Q: What chemical problem does this site on the Pseudomonas AlpA family phage regulatory protein pose for a nanobody?

A: It mixes many arginines and a lysine with a few hydrophobic side chains, so a binder must accommodate positive charge while covering nonpolar surface. All structures and binding changes here come from computation, not measurement.

Q: The target sequence is: MSQAEVTESQRTVDELLPTRLVEKATGLERQTLVRLPGFPRFVVLSMRADGRPAKIAWLKSEVDAWILARAAQRKPTQAPTEPA

The starting nanobody is: QVQLVESGGGLVQTGGSLRLSCAASGRTSDIFEVGWFRQAPGKEREFVSSILWIQGETFYANSVKGRFTISRDNAKNTVYLQMNSLKAEDTAVYYCAARTDPDSDSPKDFGMDYWGQGTQVTVSS

Predicted structure:
């Protein structure tokens, strides 16, 4: 109870990340990300007068969770011993 | 960086159909959205239809809903506009355009970064 409450009380309002920052954080291009089955979907921030989306973004917490889930699946690597 | 070439325009009678093609080349992986716009003589360019490049979600101007269908052939980097039940009011030069920056909300040029040269559609009675 109190440990969970302390953890929850430290959370702040989520962030909306533009595409460029999501690409930097993941190391993947947008067109790859939107095709990945488990990657979070973008949200539309604003609409143009003709009804088309104007600006999109992603929730930082969802992107971070995806990154952590990918890190949890990695296999151990051996430290490099002999480069050139 | 992105080049767009329209084709498929022509003369057709009222009630007829045409299919326009927009072939994209260059850095096509950068494309976020492709759209069709049109301009009749003496009028301003107006939005017709668009599709999100990867997601496939489509958008239509009210004047063409139910008559026009936009689609993409993923294998060919080509977007199509199927135009059915054509009316005289549909006569215009049709332009294909592409937007590459989903982080921009600029209103200039309908938010489009690259434009084709246009293809003429003429609907006669």
């Amino acid at each position: 109870m109190s440990q969970a409450e302390v953890t929850e009380s430290q959370r702040t309002v989520d962030e909306l990340l533009p595409t460029r920052l999501v690409e930097k954080a993941t190391g993947l291009e947008r067109q790859t990300l939107v095709r990945l089955p488990g990657f979070p979907r973008f949200v539309v921030l604003s609409m143009r007068a003709d009804g088309r989306p104007a600006k999109i973004a992603w929730l930082k917490s969802e992107v971070d969770a995806w990154i952590l889930a990918r890190a949890a699946q990695r296999k151990p690597t051996q430290a490099p011993t002999e480069p050139a | 960086q992105v080049q767009l070439v329209e084709s498929g325009g022509g003369l057709v009678q009222t009630g007829g159909s045409l299919r326009l093609s927009c072939a994209a080349s260059g850095r096509t992986s950068d494309i976020f959205e492709v759209g069709w716009f049109r301009q009749a003589p003496g009028k301003e360019r107006e939005f017709v239809s668009s599709i999100l490049w990867i997601q496939g979600e489509t958008f239509y101007a009210n004047s063409v809903k139910g008559r026009f269908t936009i689609s993409r052939d993923n294998a060919k980097n080509t977007v199509y506009l199927q135009m059915n039940s054509l009316k005289a009011e549909d006569t215009a030069v049709y332009y294909c355009a592409a937007r590459t920056d989903p982080d921009s909300d600029s209103p200039k040029d309908f938010g489009m970064d690259y434009w084709g040269q246009g293809t003429q559609v003429t609907v006669s009675s």

Numbering is sequential along each chain, and each variant is compared with the template, the best design so far. Would E33R, in CDR1, tighten or loosen the predicted grip?

A: Loosen it greatly. Binder E33 forms a salt bridge with target R52, whereas the variant has no reliable pose. Reversing the charge probably turns attraction into repulsion.

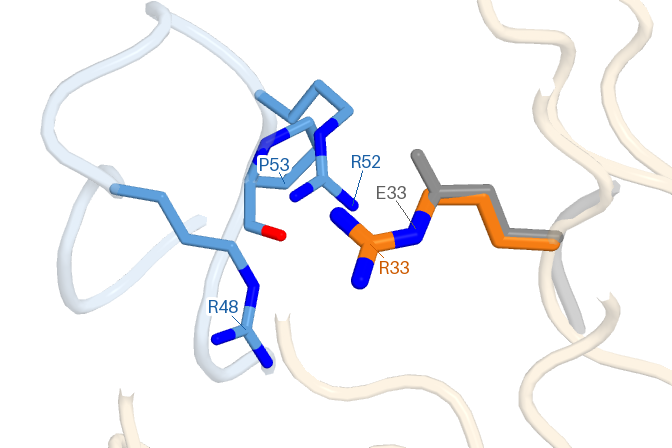
E33R laid onto the template's pose near target R48, R52 and P53, with the old side chain gray, the new one orange and target residues blue. In every panel, a dashed line is a polar contact in that particular model; the text counts only contacts that most of the models share.

Q: Should R99Y, in CDR3, be considered a gain-of-binding variant?

A: No, it is predicted to lose binding heavily. Although close to the like charges of target R48 and R52, binder R99 hydrogen-bonds to the backbone of target P53 and A54. Tyrosine yields no dependable pose, suggesting those bonds matter more than relieving the repulsion.

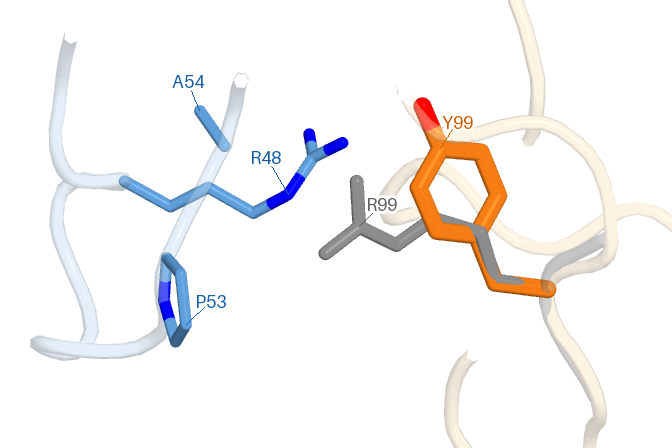
R99Y laid onto the template's pose near target R48, P53 and A54.

Q: Is I31A, in CDR1, favourable for binding?

A: It is predicted to be neutral. Isoleucine only grazes target R30, and alanine makes no lasting contact. Two backbone hydrogen bonds disappear elsewhere, but this side chain seems dispensable.

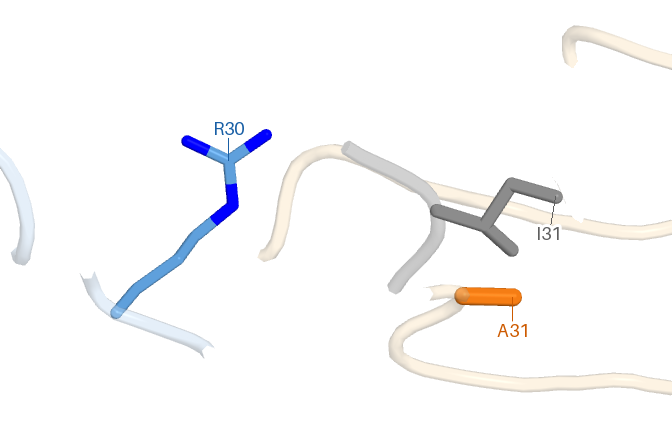
I31A beside target R30.

Q: True or false: E33D makes the nanobody a weaker binder.

A: True, in the prediction. Aspartate keeps the charge but is one carbon shorter, and the salt bridge to target R52 vanishes. Binder F37 and S50 now lie against that arginine, apparently without compensating.

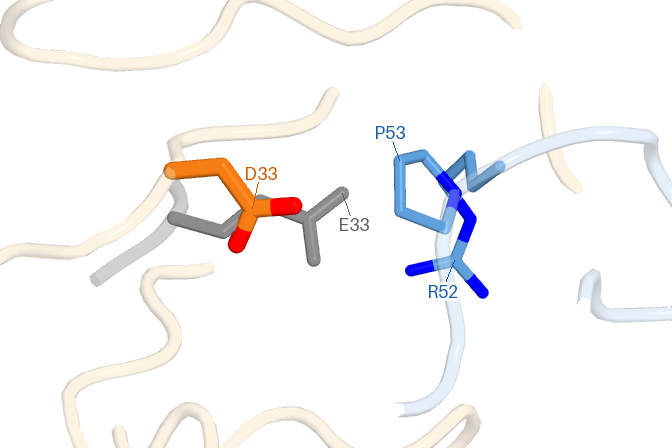
E33D near target R52 and P53.

Q: Briefly: I54V, in CDR2, and predicted binding?

A: Improves it, so this becomes the template. Isoleucine rests against target Q31, V34 and R35; valine keeps the last two. The backbones of binder S29 and T100 gain hydrogen bonds to target R35 and R30, while some CDR3 contacts go. The smaller side chain may let the loops settle differently.

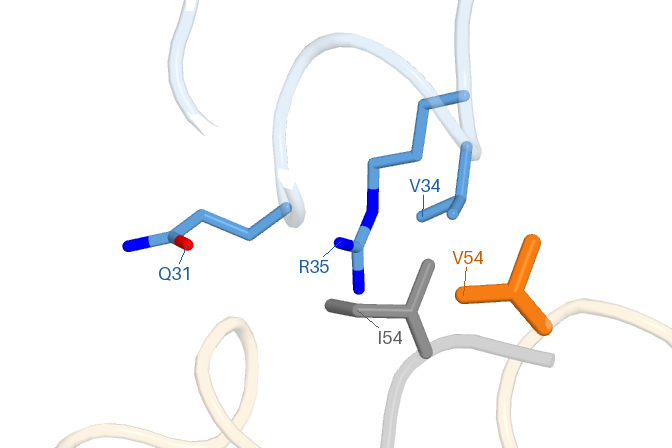
I54V with target Q31, V34 and R35.

Q: Would R99K tighten or loosen the grip?

A: The model says loosen it. Lysine stays near the positive charge of target R48 but lacks arginine's hydrogen bond to the target P53 backbone. Since tyrosine also fares poorly, arginine's long reach and multiple hydrogen-bond donors seem to be what counts.

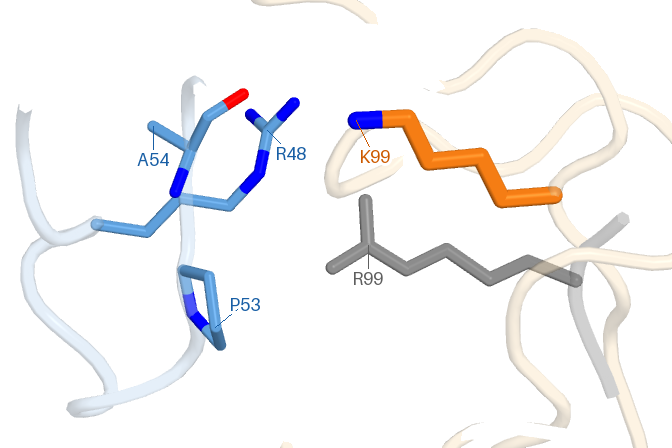
R99K near target R48, P53 and A54.

Q: Does D103T, in CDR3, count as a gain-of-binding variant?

A: No, computed binding falls. Aspartate hydrogen-bonds to target T19 and the I56 backbone, and lies against K55. Threonine touches target T19 and bonds to R30 instead. Leaving the target's strand probably costs it, though CDR1 contacts also shift.

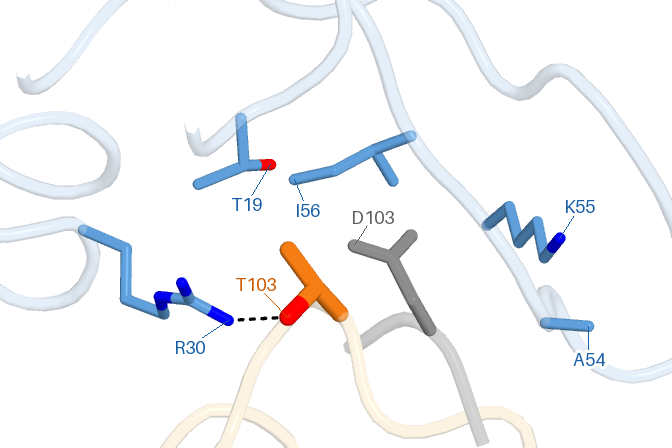
D103T among target T19, R30, A54, K55 and I56.

Q: Is D103N a favourable mutation?

A: Neither favourable nor harmful, by prediction. Asparagine keeps all three of aspartate's contacts, with target T19, K55 and I56. Set beside threonine, this suggests that shape and hydrogen bonding matter here more than charge. The template retains D103.

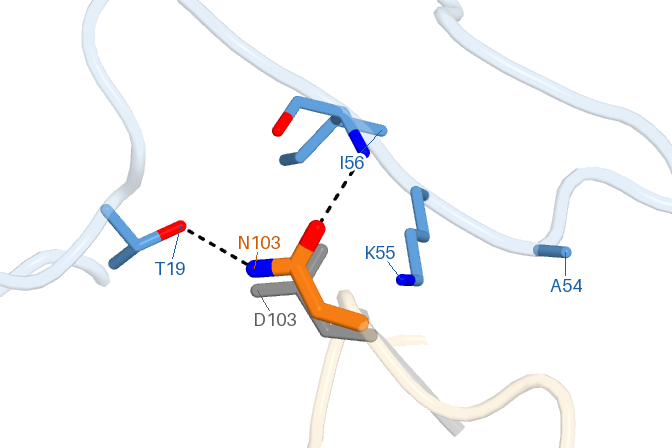
D103N among target T19, A54, K55 and I56.

Q: True or false: Q55F, in CDR2, weakens binding.

A: True, it is expected to be weaker. Glutamine sits against target F42, and phenylalanine adds contact with V34. However, binder S29 and D30 lose hydrogen bonds to target R35 and Q31, so the ring may be unsettling CDR1.

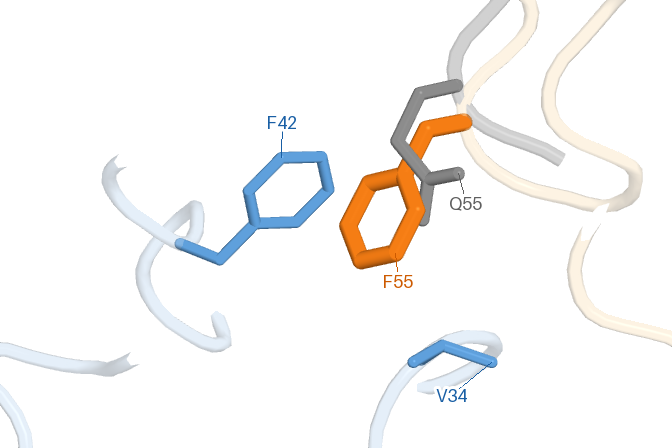
Q55F with target V34 and F42.

Q: Briefly: L52I, also in CDR2?

A: No real effect on predicted binding. The side chain trades target F42 for P53. Binder D101 gains a salt bridge with target R30 while binder D30 loses its hydrogen bonds, and the exchanges appear to cancel.

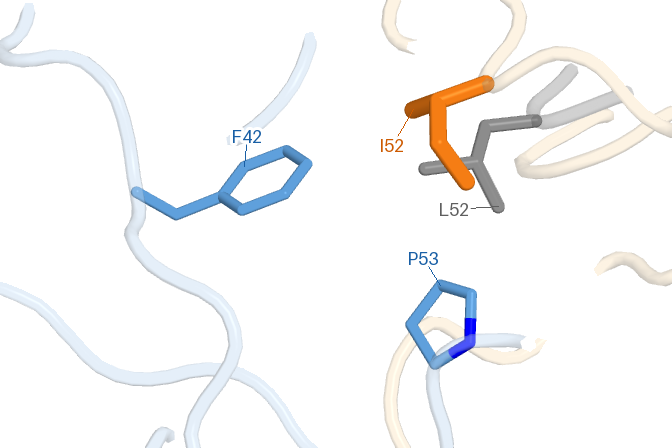
L52I with target F42 and P53.

Q: Would P102A, in CDR3, tighten or loosen the grip?

A: Neither, the model suggests. Proline touches target R30 and I56, and alanine keeps only I56. The rigid ring and its extra contact seem to contribute little.

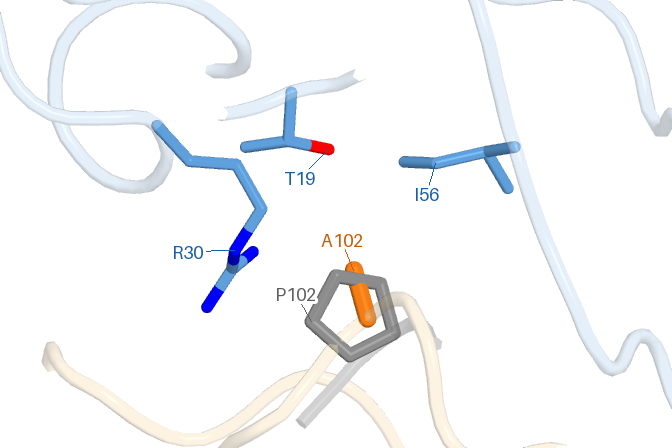
P102A near target T19, R30 and I56.

Q: Should S106G, in CDR3, be considered a gain-of-binding variant?

A: Yes, it gains predicted binding and is carried forward. Both residues hydrogen-bond to target R48 through their backbone, so the contacts offer no explanation. Glycine might let the loop bend more comfortably.

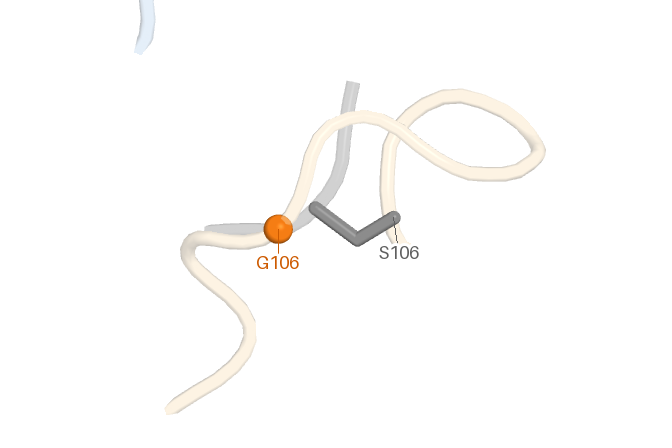
S106G, with no target residue close enough to be drawn.

Q: On this template, is E33D favourable?

A: No, the prediction is strongly unfavourable. The salt bridge to target R52 dwindles to a glancing touch. Binder F59 also leaves that arginine, and binder S104 and G106 lose their bonds to target R48. Again, charge seems insufficient without glutamate's reach.

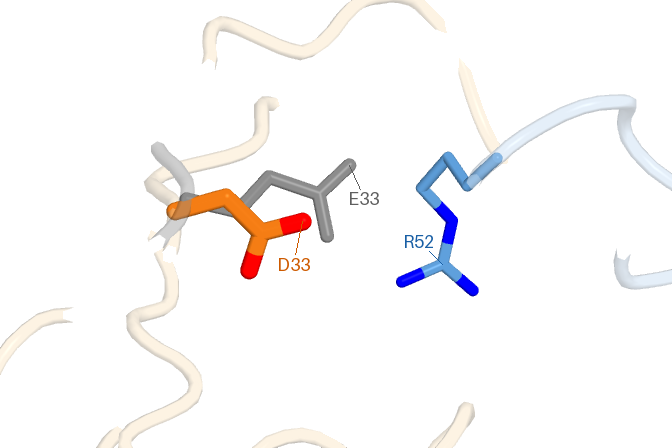
E33D beside target R52.

Q: True or false: S29F, in CDR1, makes the nanobody a weaker binder.

A: False, it is modelled as stronger and becomes the template. Phenylalanine preserves serine's backbone hydrogen bond to target R35 and adds packing against Q31 and R35. Those long polar side chains offer flat ends and hydrocarbon stems, plausibly a good seat for a ring.

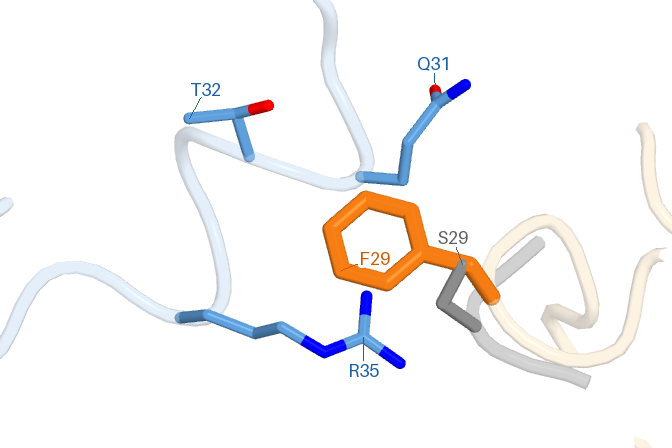
S29F with target Q31, T32 and R35.

Q: Briefly: S104T, in CDR3, and binding?

A: Essentially no predicted effect. Threonine keeps serine's backbone pairing with target A54 but drops the backbone bond to R48, which alone seems expendable.

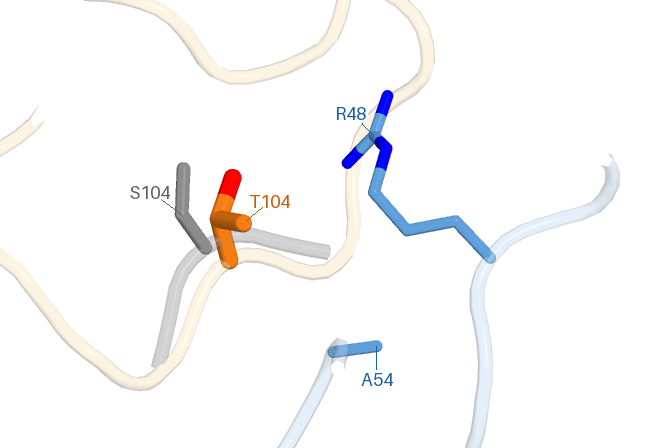
S104T near target R48 and A54.

Q: Would G111N, in CDR3, tighten or loosen the grip?

A: Loosen it sharply, as modelled. Glycine skims target R48, and asparagine merely skims R48 and R52. Meanwhile binder D103 shifts from target K55 and I56 to T19, and binder F32 leaves target R30. A side chain here may distort the loop.

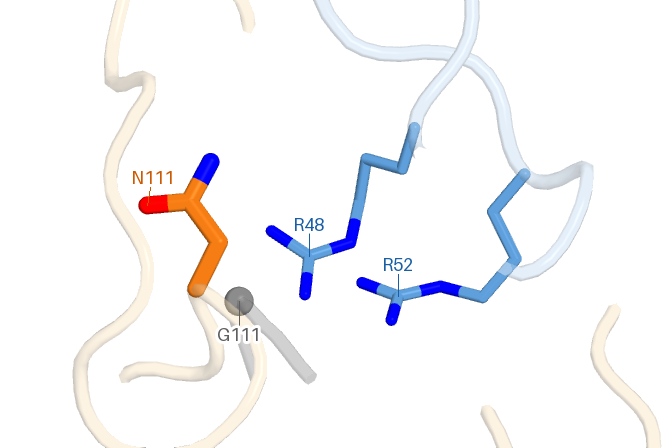
G111N near target R48 and R52.

Q: Is T28V, in CDR1, a gain-of-binding variant?

A: No, computed binding is about the same. Neither residue keeps in contact with the target, so swapping a hydroxyl for a methyl presumably goes unfelt.

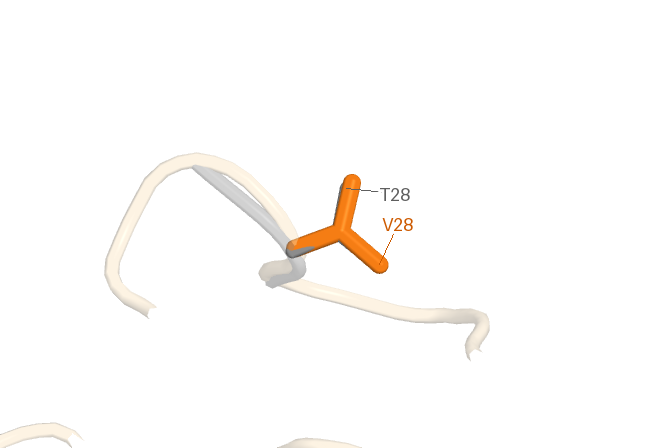
T28V, with no target residue near enough to be drawn.

Q: Is S50D, in CDR2, favourable for binding?

A: No, it is predicted to be very unfavourable. Serine brushes target R52; aspartate presses against it without forming a salt bridge. Binder F37 loses that arginine, and binder D103 loses target K55 and I56. A second acid beside binder E33 may crowd the pocket and be costly to bury.

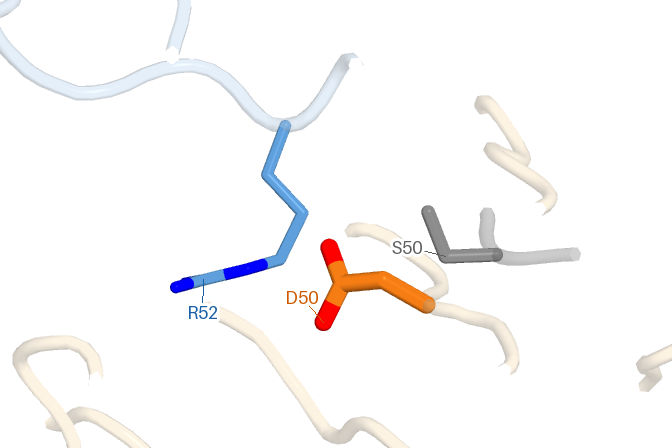
S50D beside target R52.

Q: True or false: F32L, in CDR1, weakens binding.

A: True, and the predicted loss is large. Phenylalanine spans target R30, F42 and I56, while leucine reaches only F42. Contacts made by binder F59 and D103 also go, suggesting that the broad ring steadies the wider interface.

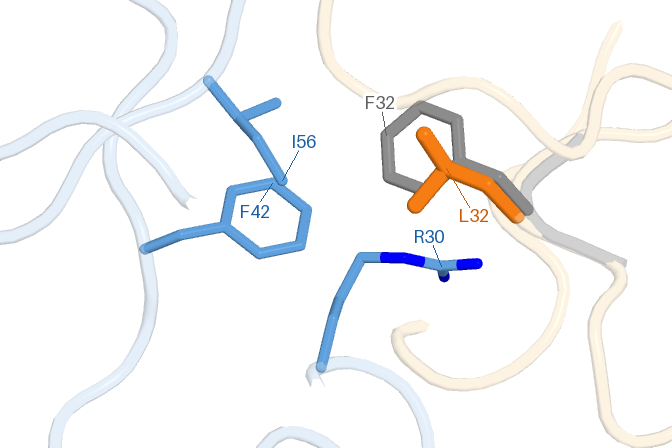
F32L with target R30, F42 and I56.

Q: Which design comes out best overall?

A: The one carrying I54V, S106G and S29F. Its modelled interface is confident, and it is predicted to bind far better than the starting nanobody.

Its sequence is: QVQLVESGGGLVQTGGSLRLSCAASGRTFDIFEVGWFRQAPGKEREFVSSILWVQGETFYANSVKGRFTISRDNAKNTVYLQMNSLKAEDTAVYYCAARTDPDSDGPKDFGMDYWGQGTQVTVSS

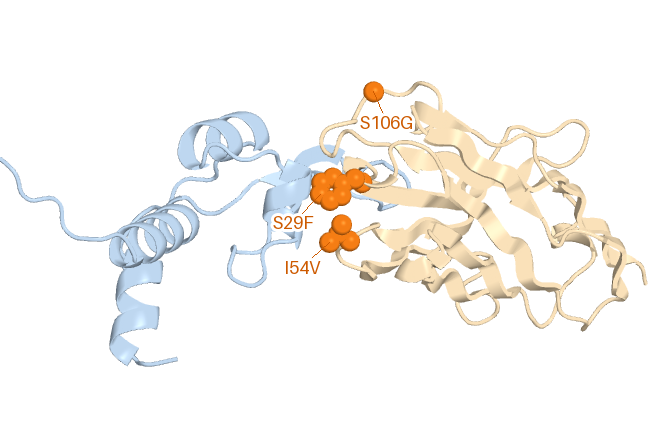
The whole final complex, with the target pale blue, the binder pale orange and side chains that differ from the start as orange spheres.

Q: What does this target want from a binder?

A: The predictions favour a glutamate at binder position 33 to reach target R52, with binder F37, F47 and F59 surrounding that arginine. They favour phenylalanine at 32 across target R30, F42 and I56, and arginine at 99 to bond with the target P53 backbone. Along the target's helix, phenylalanine at 29 suits Q31 and R35, and a compact valine at 54 suits V34 and R35.

In CDR3, they favour aspartate or asparagine at 103 against the target's strand, and glycine at 106 and 111. Binder positions 28, 31, 52, 102 and 104 tolerate the modest substitutions tried.

They argue against shortening or reversing the charged side chain at 33, lysine or tyrosine at 99, leucine at 32, threonine at 103 and phenylalanine at 55. Even on this positive surface, an added acid at 50 is predicted to hurt: charge appears to help only where its reach and position fit.